Mutating an antibody against FlbT

The target is the flagellar biosynthesis repressor FlbT from Hyphomicrobiales: MNISLRRGEKLYLNGAVLRVDRKVCIELLNDVTFLLENHVMQAQDATTPLRQLYFVIQLMLMSPNDAASSMEMCRSMLVSLNEAFTDPRVIKGLALVTKHIDDKRMFDALKAVRTLYSYEQEIMNPSPAQNNGRAA

The starting antibody Fv, numbered sequentially along its heavy (H:) and light (L:) chains, is: VH: EVQLQQSGPELVKPGASVKISCKASGYAFRFYNINWVKQSHGKNLEWIGLISPLKGSTRYNQKFKGKATLTVDKSSRTAYMELLSLTSEDSAVYYCARTLPFFTYFDVWGAGTTVTVSS VL: DIQMTQTTSSLSASLGDRVTISCRASQDVSDKLHWYQQKPDGTVNLLIFYTDNLQSGVPSRFSGSGSGTDYSLTISNLEQEDIATYFCQQGSSYPYTFGGGTKLEIK

Computed backbone of the complex, before any changes:
Amino acid sequence: MNISLRRGEKLYLNGAVLRVDRKVCIELLNDVTFLLENHVMQAQDATTPLRQLYFVIQLMLMSPNDAASSMEMCRSMLVSLNEAFTDPRVIKGLALVTKHIDDKRMFDALKAVRTLYSYEQEIMNPSPAQNNGRAA
Amino acid sequence: EVQLQQSGPELVKPGASVKISCKASGYAFRFYNINWVKQSHGKNLEWIGLISPLKGSTRYNQKFKGKATLTVDKSSRTAYMELLSLTSEDSAVYYCARTLPFFTYFDVWGAGTTVTVSS
Amino acid sequence: DIQMTQTTSSLSASLGDRVTISCRASQDVSDKLHWYQQKPDGTVNLLIFYTDNLQSGVPSRFSGSGSGTDYSLTISNLEQEDIATYFCQQGSSYPYTFGGGTKLEIK
Repeated sequence: MNISLRRGEKLYLNGAVLRVDRKVCIELLNDVTFLLENHVMQAQDATTPLRQLYFVIQLMLMSPNDAASSMEMCRSMLVSLNEAFTDPRVIKGLALVTKHIDDKRMFDALKAVRTLYSYEQEIMNPSPAQNNGRAA
Repeated sequence: EVQLQQSGPELVKPGASVKISCKASGYAFRFYNINWVKQSHGKNLEWIGLISPLKGSTRYNQKFKGKATLTVDKSSRTAYMELLSLTSEDSAVYYCARTLPFFTYFDVWGAGTTVTVSS
Repeated sequence: DIQMTQTTSSLSASLGDRVTISCRASQDVSDKLHWYQQKPDGTVNLLIFYTDNLQSGVPSRFSGSGSGTDYSLTISNLEQEDIATYFCQQGSSYPYTFGGGTKLEIK
């Protein structure tokens, strides 16, 4: 896998934090856990259920010493989210997130969570006008 | 745009009950817990309890068990708190506030409902 | 229950001043310490969550610090709109508990 970084960008790689002083392309020659700086969620932005899940998953990547407690919280969140969401697209996506977590592929889990944000936004901000008497 | 709209002031007699409401708007009600907080005479804040709208599950501060009952109506996106056997000690402002589950801070508060118990 | 103590109940300061409001827990709350502002009209807003995270829309002159049992809210460059009562709240264990509040007046 190739990673392109601009001058001053950070890469989180297996608990290490790297910064480049020039535009570079880095090839990962084996499977490793990483997080790009532009994919880091700040605590103040974790304001929805799925963004909260994203934030907890990224803690496992950024803070390896907290990984066990973050995993326990993550599994509890997935149970609650599967109970709270009814949209088939979200339920299927949460199953994929669960699979990635089980396989220890945290970067892929984060990517899968991001694909669900548009569905979450639609559910969280429903149109008030369309057939008000119908369930979702 | 996220709002918790509370019912208006209540003047009630000792021994009666009162039910106050907290209507949610601007967000998906079922995903957030509703907490209730009592403020006595503009100073002391006390957490009463919370309710999860999805299944109506509750957690109470032991001090308020038997005094307060928390319920929700998912179709109207409204949380309720009923206060029983009112005394002058129950005269306070009561707030509802929401919490994202698994976090422990209250990011949105209602404006408060004043309950006055007078003989 | 975890007791939350704000020993200063009232504080008077001048515009532009820097003030620090202290909050002490009866036991370790593991950074699950939050700060709220209550305006004179009763409006309550979250300022700081998990010790030092600034809520969206809150001015950067507010900051939080601390660990274990001892926490602080710092307000720099006081403005007229900062007239309020400030409460800490622990989220470490049920029941959630609040400090007694610190009323800030500007003179």

All structures and mutation effects here come from computer predictions, not from measurements.

Q: Is the H:K55R variant predicted to outperform the starting design, our first incumbent, at binding?

A: No, it underperforms. H:Lys55, in CDR-H2, forms a salt bridge with the target's Glu83 (target residues carry no prefix). Arginine keeps the positive charge, but the variant cannot be placed reliably on FlbT, so no contacts explain the loss.

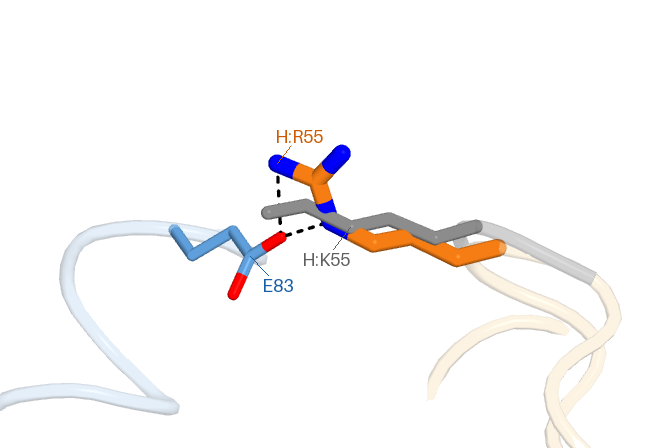
H:K55R beside Glu83, with the old side chain gray, the new one orange and the target's residues blue. Only one of the repeated predictions is pictured each time, with dashes for its possible hydrogen bonds; some don't hold up in repeat predictions, and the text doesn't count them.

Q: Is H:F31L/H:S57R predicted to be an improvement on the incumbent?

A: No, it is a long way backward. H:Phe31, in CDR-H1, lies against a hydrophobic patch of Pro49, Ala84, Phe85 and Met124, while H:Ser57 in CDR-H2 has no steady partner. Leucine may cover that patch less well, but the variant's position is uncertain and neither mutation can be singled out.

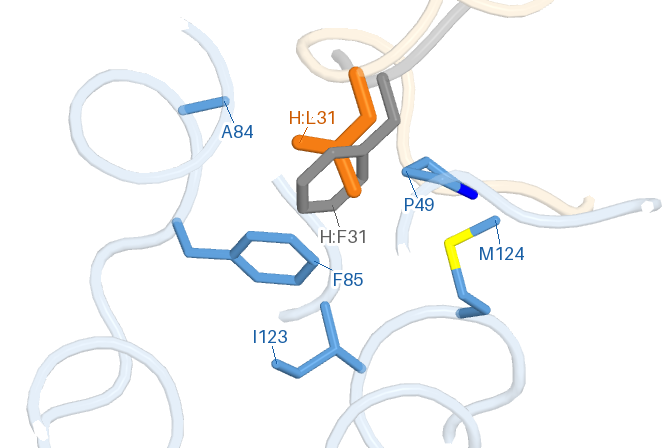
H:F31L with Pro49, Ala84, Phe85, Ile123 and Met124.

Q: Does H:F103I favour or disfavour binding in the model?

A: It disfavours binding. H:Phe103, in CDR-H3, rests on Ala46 and Gln52. Isoleucine is also hydrophobic but lacks the broad, flat ring. No dependable complex emerges, so lost coverage is only a guess at the cause.

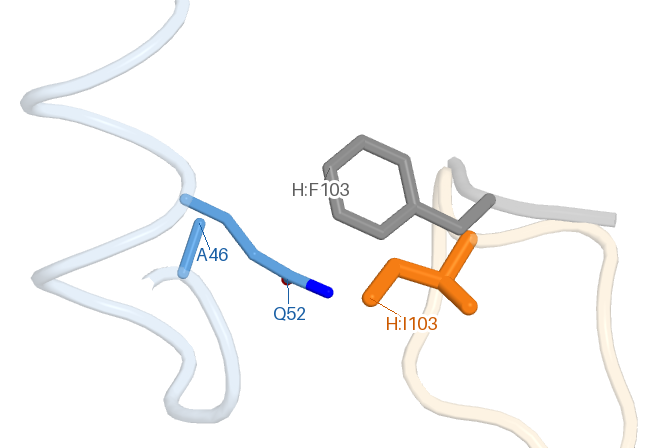
H:F103I with Ala46 and Gln52.

Q: After H:L100P, is the binder expected to attach better than before?

A: No, it attaches far less well. H:Leu100, in CDR-H3, touches Thr47, Thr48, Pro49 and Gln52. Proline shortens that reach and restricts the backbone right beside H:Pro101, which may not suit this version of the loop. The model settles on no clear arrangement.

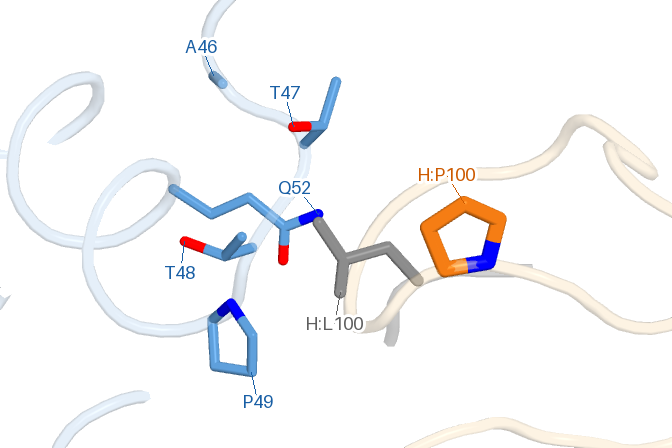
H:L100P with Ala46, Thr47, Thr48, Pro49 and Gln52.

Q: Does H:P101L make this a better predicted binder?

A: Yes, a far better one. H:Pro101 makes a backbone hydrogen bond to Gln52, whereas the leucine packs against Pro49. The antibody shifts, and neighbouring H:Phe102, already on Met77 and Ser80, gains Pro49, Gln52 and Leu81. In exchange, H:Phe31 leaves Pro49, H:Leu100 leaves Thr47, and H:Tyr32 loses its hydrogen bond to the Thr47 backbone.

Removing proline plausibly frees CDR-H3 to seat its phenylalanine more fully among the target's helical residues. This variant becomes the incumbent.

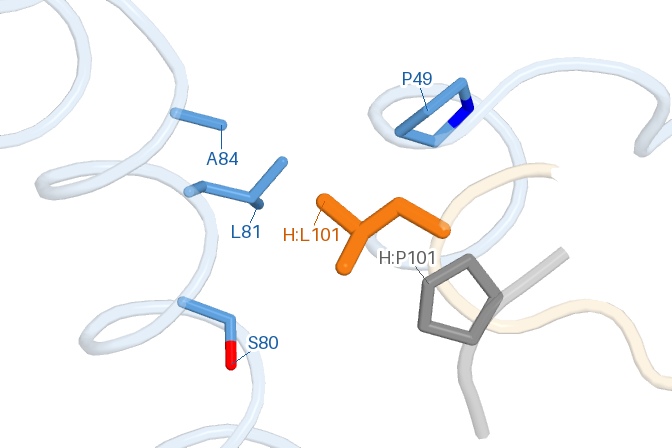
H:P101L with Pro49, Ser80, Leu81 and Ala84.

Q: What is the predicted effect of H:F31L/H:L100P on binding?

A: Negative, and strongly so. In the incumbent, H:Phe31 covers Ala84, Phe85, Ile123 and Met124, and H:Leu100 touches Pro49. Shrinking both hydrophobic side chains may remove too much support here, though the resulting complex is too uncertain to show it.

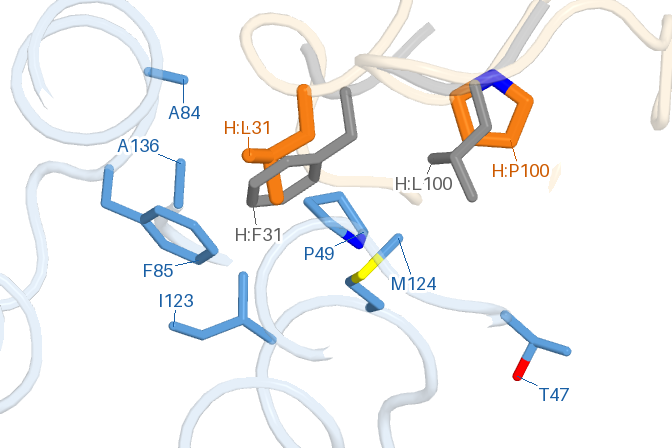
H:F31L/H:L100P with Thr47, Pro49, Ala84, Phe85, Ile123, Met124 and Ala136.

Q: Is the H:F31M/H:L54D/H:F102L variant predicted to outperform the incumbent?

A: No, it underperforms badly. The antibody moves, and H:Met31 keeps Phe85, Ile123 and Met124 while trading Ala84 for Pro49 and Glu120. In CDR-H2, H:Leu54 lay against Glu83 and Ala84, but the aspartate hydrogen bonds to Thr86 instead. H:Leu102 loses the ring's contacts with Gln52 and Ser80.

Also gone are the H:Lys55 salt bridge and the hydrogen bond from H:Arg30 to the Ala84 backbone. A negative charge near Glu83 could be unwelcome, but this step cannot apportion blame among three mutations.

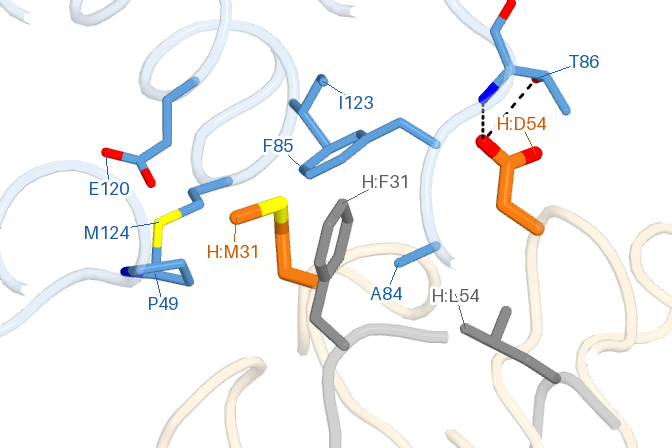
H:F31M/H:L54D with Pro49, Ala84, Phe85, Thr86, Glu120, Ile123 and Met124.

Q: Would H:L54A/H:S57R be an improvement in predicted binding?

A: Yes, an improvement. H:Ala54 still touches Glu83 but gives up Ala84. Where serine had no lasting contact, H:Arg57 forms a salt bridge with Glu83, taking that role from H:Lys55. H:Arg30 adds a hydrogen bond to the Glu83 backbone.

A smaller residue at H:54 may make room for the long, positive arginine to reach the acid, although neither mutation is tested alone. Both join H:P101L in the incumbent.

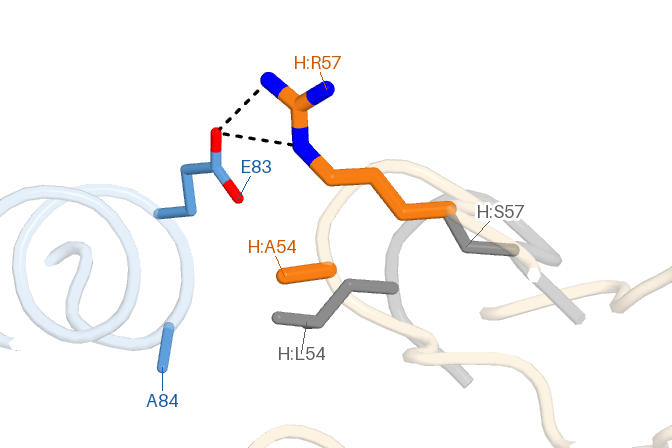
H:L54A/H:S57R with Glu83 and Ala84.

Q: On this incumbent, does H:K55R favour or disfavour modelled binding?

A: It does neither. H:Lys55 now simply leans on Glu83, and arginine keeps that contact while adding a salt bridge. With H:Arg57 already paired to the same acid, a second partner may have little to offer. The mutation that hurt the starting design is neutral here, and lysine stays.

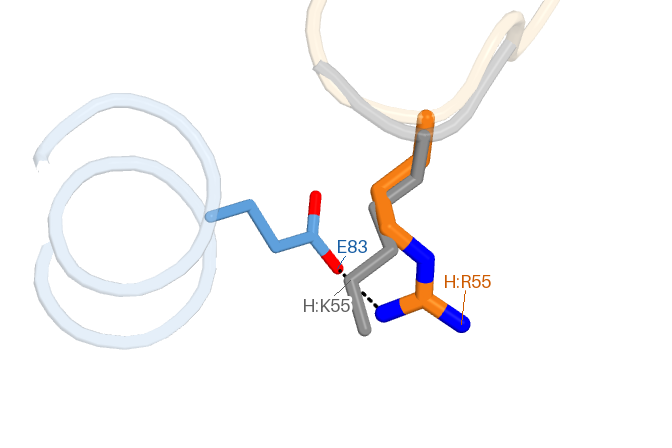
H:K55R with Glu83.

Q: After H:F102L, is the binder expected to attach better?

A: No, it attaches much less well. Leucine retains Pro49, Gln52, Met77 and Leu81 and loses only Ser80, while H:Leu101 picks up Leu81. The contacts change little for so large a drop. The likely lesson is that the aromatic ring fills this site in a way that a smaller, branched side chain cannot, even when it touches mostly the same residues.

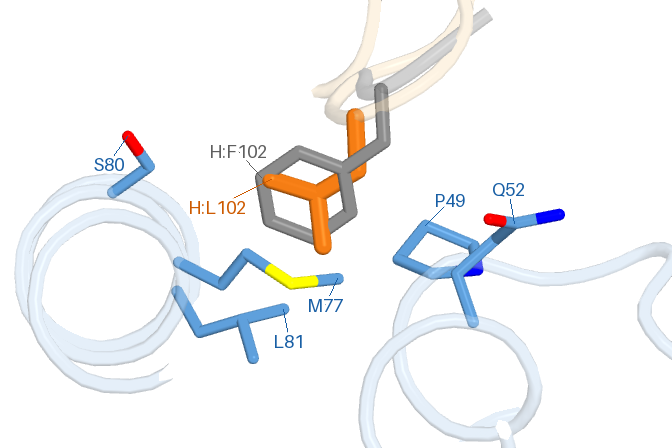
H:F102L with Pro49, Gln52, Met77, Ser80 and Leu81.

Q: Does H:F103L make the incumbent a better binder in the model?

A: No, a worse one. H:Phe103 now spans Thr47, Thr48 and Gln52. Leucine keeps Thr47 and Gln52 but lets go of Thr48, and the antibody shifts. As with isoleucine earlier, replacing this ring without other changes seems to sacrifice useful packing.

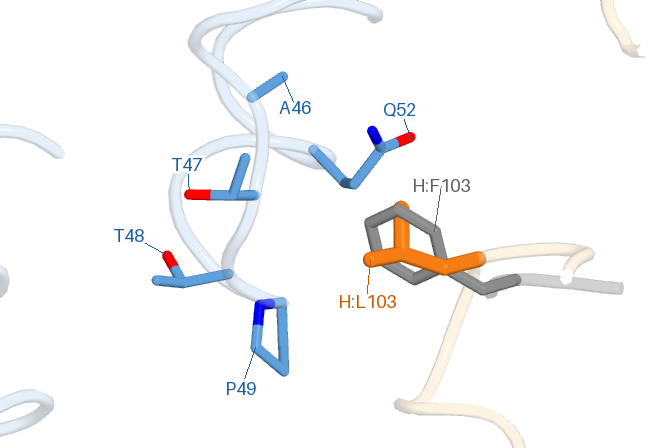
H:F103L with Ala46, Thr47, Thr48, Pro49 and Gln52.

Q: What is the computed effect of H:R30K/H:R57K/H:L100G on binding?

A: Negative, by a wide margin. H:Arg30 hydrogen bonds to the backbone of Glu83 and Ala84, H:Arg57 pairs with the Glu83 side chain, and H:Leu100 touches Pro49. Lysine preserves charge but lacks arginine's wide hydrogen-bonding head, while glycine removes a side chain and loosens the loop. Any of these could matter, and the model offers no trustworthy placement to tell them apart.

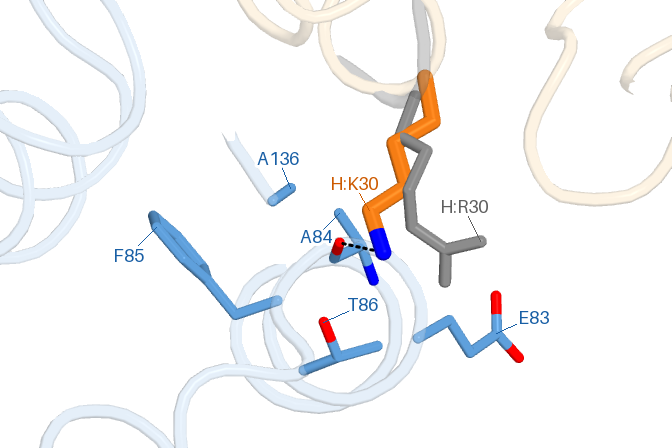
H:R30K with Glu83, Ala84, Phe85, Thr86 and Ala136.

Q: Is the H:F31L/H:L100P/H:F103I variant predicted to outperform the incumbent?

A: Yes, it outperforms. H:Leu31 keeps Ala84, Phe85 and Met124, exchanging Ile123 for Ala136. H:Pro100 only grazes Thr47 and Pro49, and H:Ile103 holds Thr47 and Gln52 without Thr48. The antibody repositions: H:Tyr32 gains Met124, framework residue L:Phe49 gains Thr47, and L:Tyr50 in CDR-L2 gains Ala43, while H:Leu101 loses Ser80.

Each of these mutations appeared in an earlier losing variant. Together, and with CDR-H2 now altered, the smaller side chains may let the antibody settle so that other residues contribute more. No single one earns the credit, and all three pass into the incumbent.

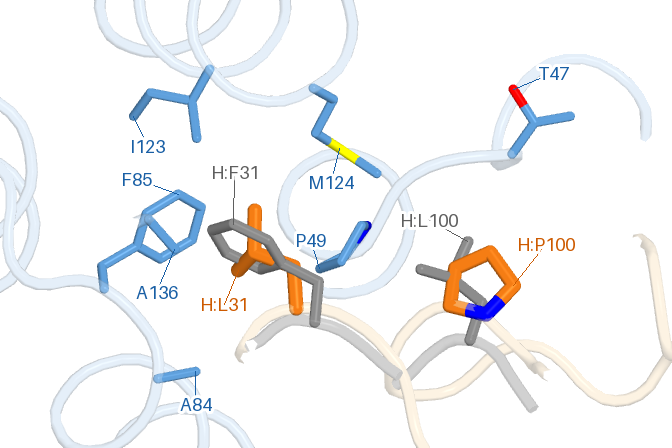
H:F31L/H:L100P with Thr47, Pro49, Ala84, Phe85, Ile123, Met124 and Ala136.

Q: Is L:N53S predicted to improve on the incumbent?

A: No, the two are roughly equal. L:Asn53, in CDR-L2, rests against Gln44, which the shorter serine only brushes. That contact apparently contributes little, and asparagine stays.

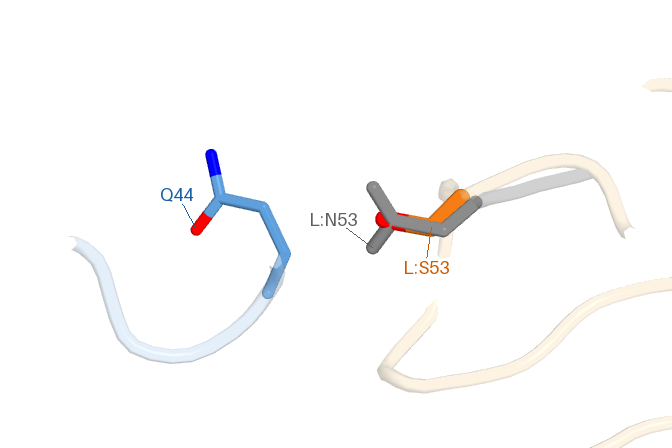
L:N53S with Gln44.

Q: Does H:F102Q favour or disfavour predicted binding?

A: It strongly disfavours binding. Glutamine keeps Gln52 and Met77 but loses Pro49, Ser80 and Leu81. A polar amide is a poor match for this largely hydrophobic site. Taken with the leucine result, this suggests that the position needs both the ring's bulk and its nonpolar surface.

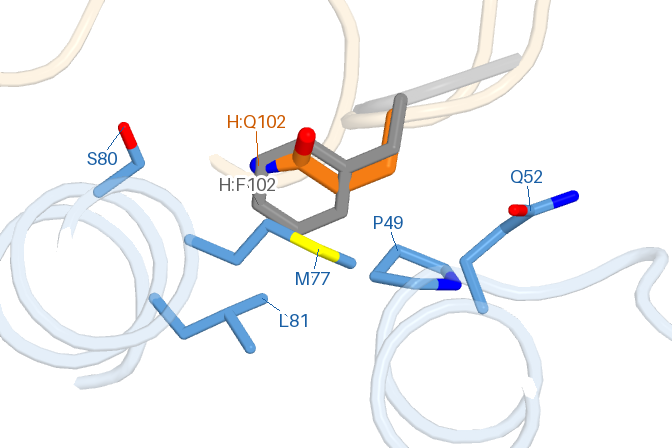
H:F102Q with Pro49, Gln52, Met77, Ser80 and Leu81.

Q: After H:L31F/L:Y50Q/L:N53L, is the binder expected to attach better?

A: No, it attaches far less well. The restored H:Phe31 regains Ile123 in place of Ala136, H:Ala28 gains Met124, and L:Leu53 touches Gln44 as asparagine did. The clearest loss is at L:Tyr50, which packs against Ala43 and Gln44 and hydrogen bonds to Gln52. Glutamine there makes only a glancing contact with Ala43. The missing tyrosine is therefore the leading suspect, though this step does not isolate it.

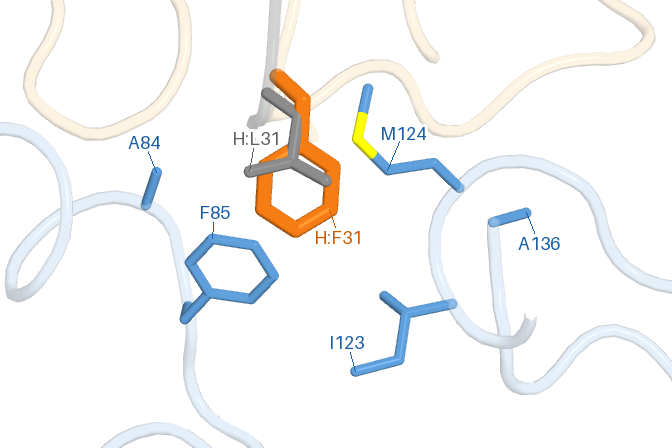
H:L31F with Ala84, Phe85, Ile123, Met124 and Ala136.

The best design overall carries H:F31L/H:L54A/H:S57R/H:L100P/H:P101L/H:F103I. It is predicted to bind far better than the start, and its interface is modelled with confidence.

Its sequence is: VH: EVQLQQSGPELVKPGASVKISCKASGYAFRLYNINWVKQSHGKNLEWIGLISPAKGRTRYNQKFKGKATLTVDKSSRTAYMELLSLTSEDSAVYYCARTPLFITYFDVWGAGTTVTVSS VL: DIQMTQTTSSLSASLGDRVTISCRASQDVSDKLHWYQQKPDGTVNLLIFYTDNLQSGVPSRFSGSGSGTDYSLTISNLEQEDIATYFCQQGSSYPYTFGGGTKLEIK

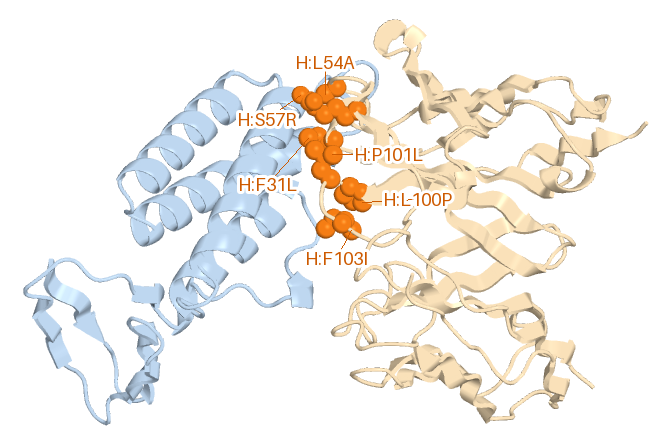
The whole final complex, with FlbT pale blue, the antibody pale orange and the side chains that differ from the start as orange spheres.

What does FlbT want from a binder? The predictions most clearly favour phenylalanine at H:102, set among Pro49, Gln52, Met77, Ser80 and Leu81, with leucine rather than proline beside it at H:101. Around Glu83 they favour arginine at H:57 for the side chain, together with a small residue at H:54, and the best design keeps H:Arg30 for the backbone of Glu83 and Ala84.

They also support a hydrophobic residue at H:31 against Ala84, Phe85 and Met124, another at H:103 against Thr47 and Gln52, and probably tyrosine at L:50 to combine packing with a hydrogen bond to Gln52. Arginine at H:55 and serine at L:53 bring no predicted gain.

The predictions argue against a smaller or polar residue at H:102 and, less certainly, against an acid at H:54 or lysines in place of H:Arg30 and H:Arg57. They also discourage trimming H:31, H:100 and H:103 piecemeal, since the smaller residues come out ahead only as a set, on a design that already carries the other three mutations.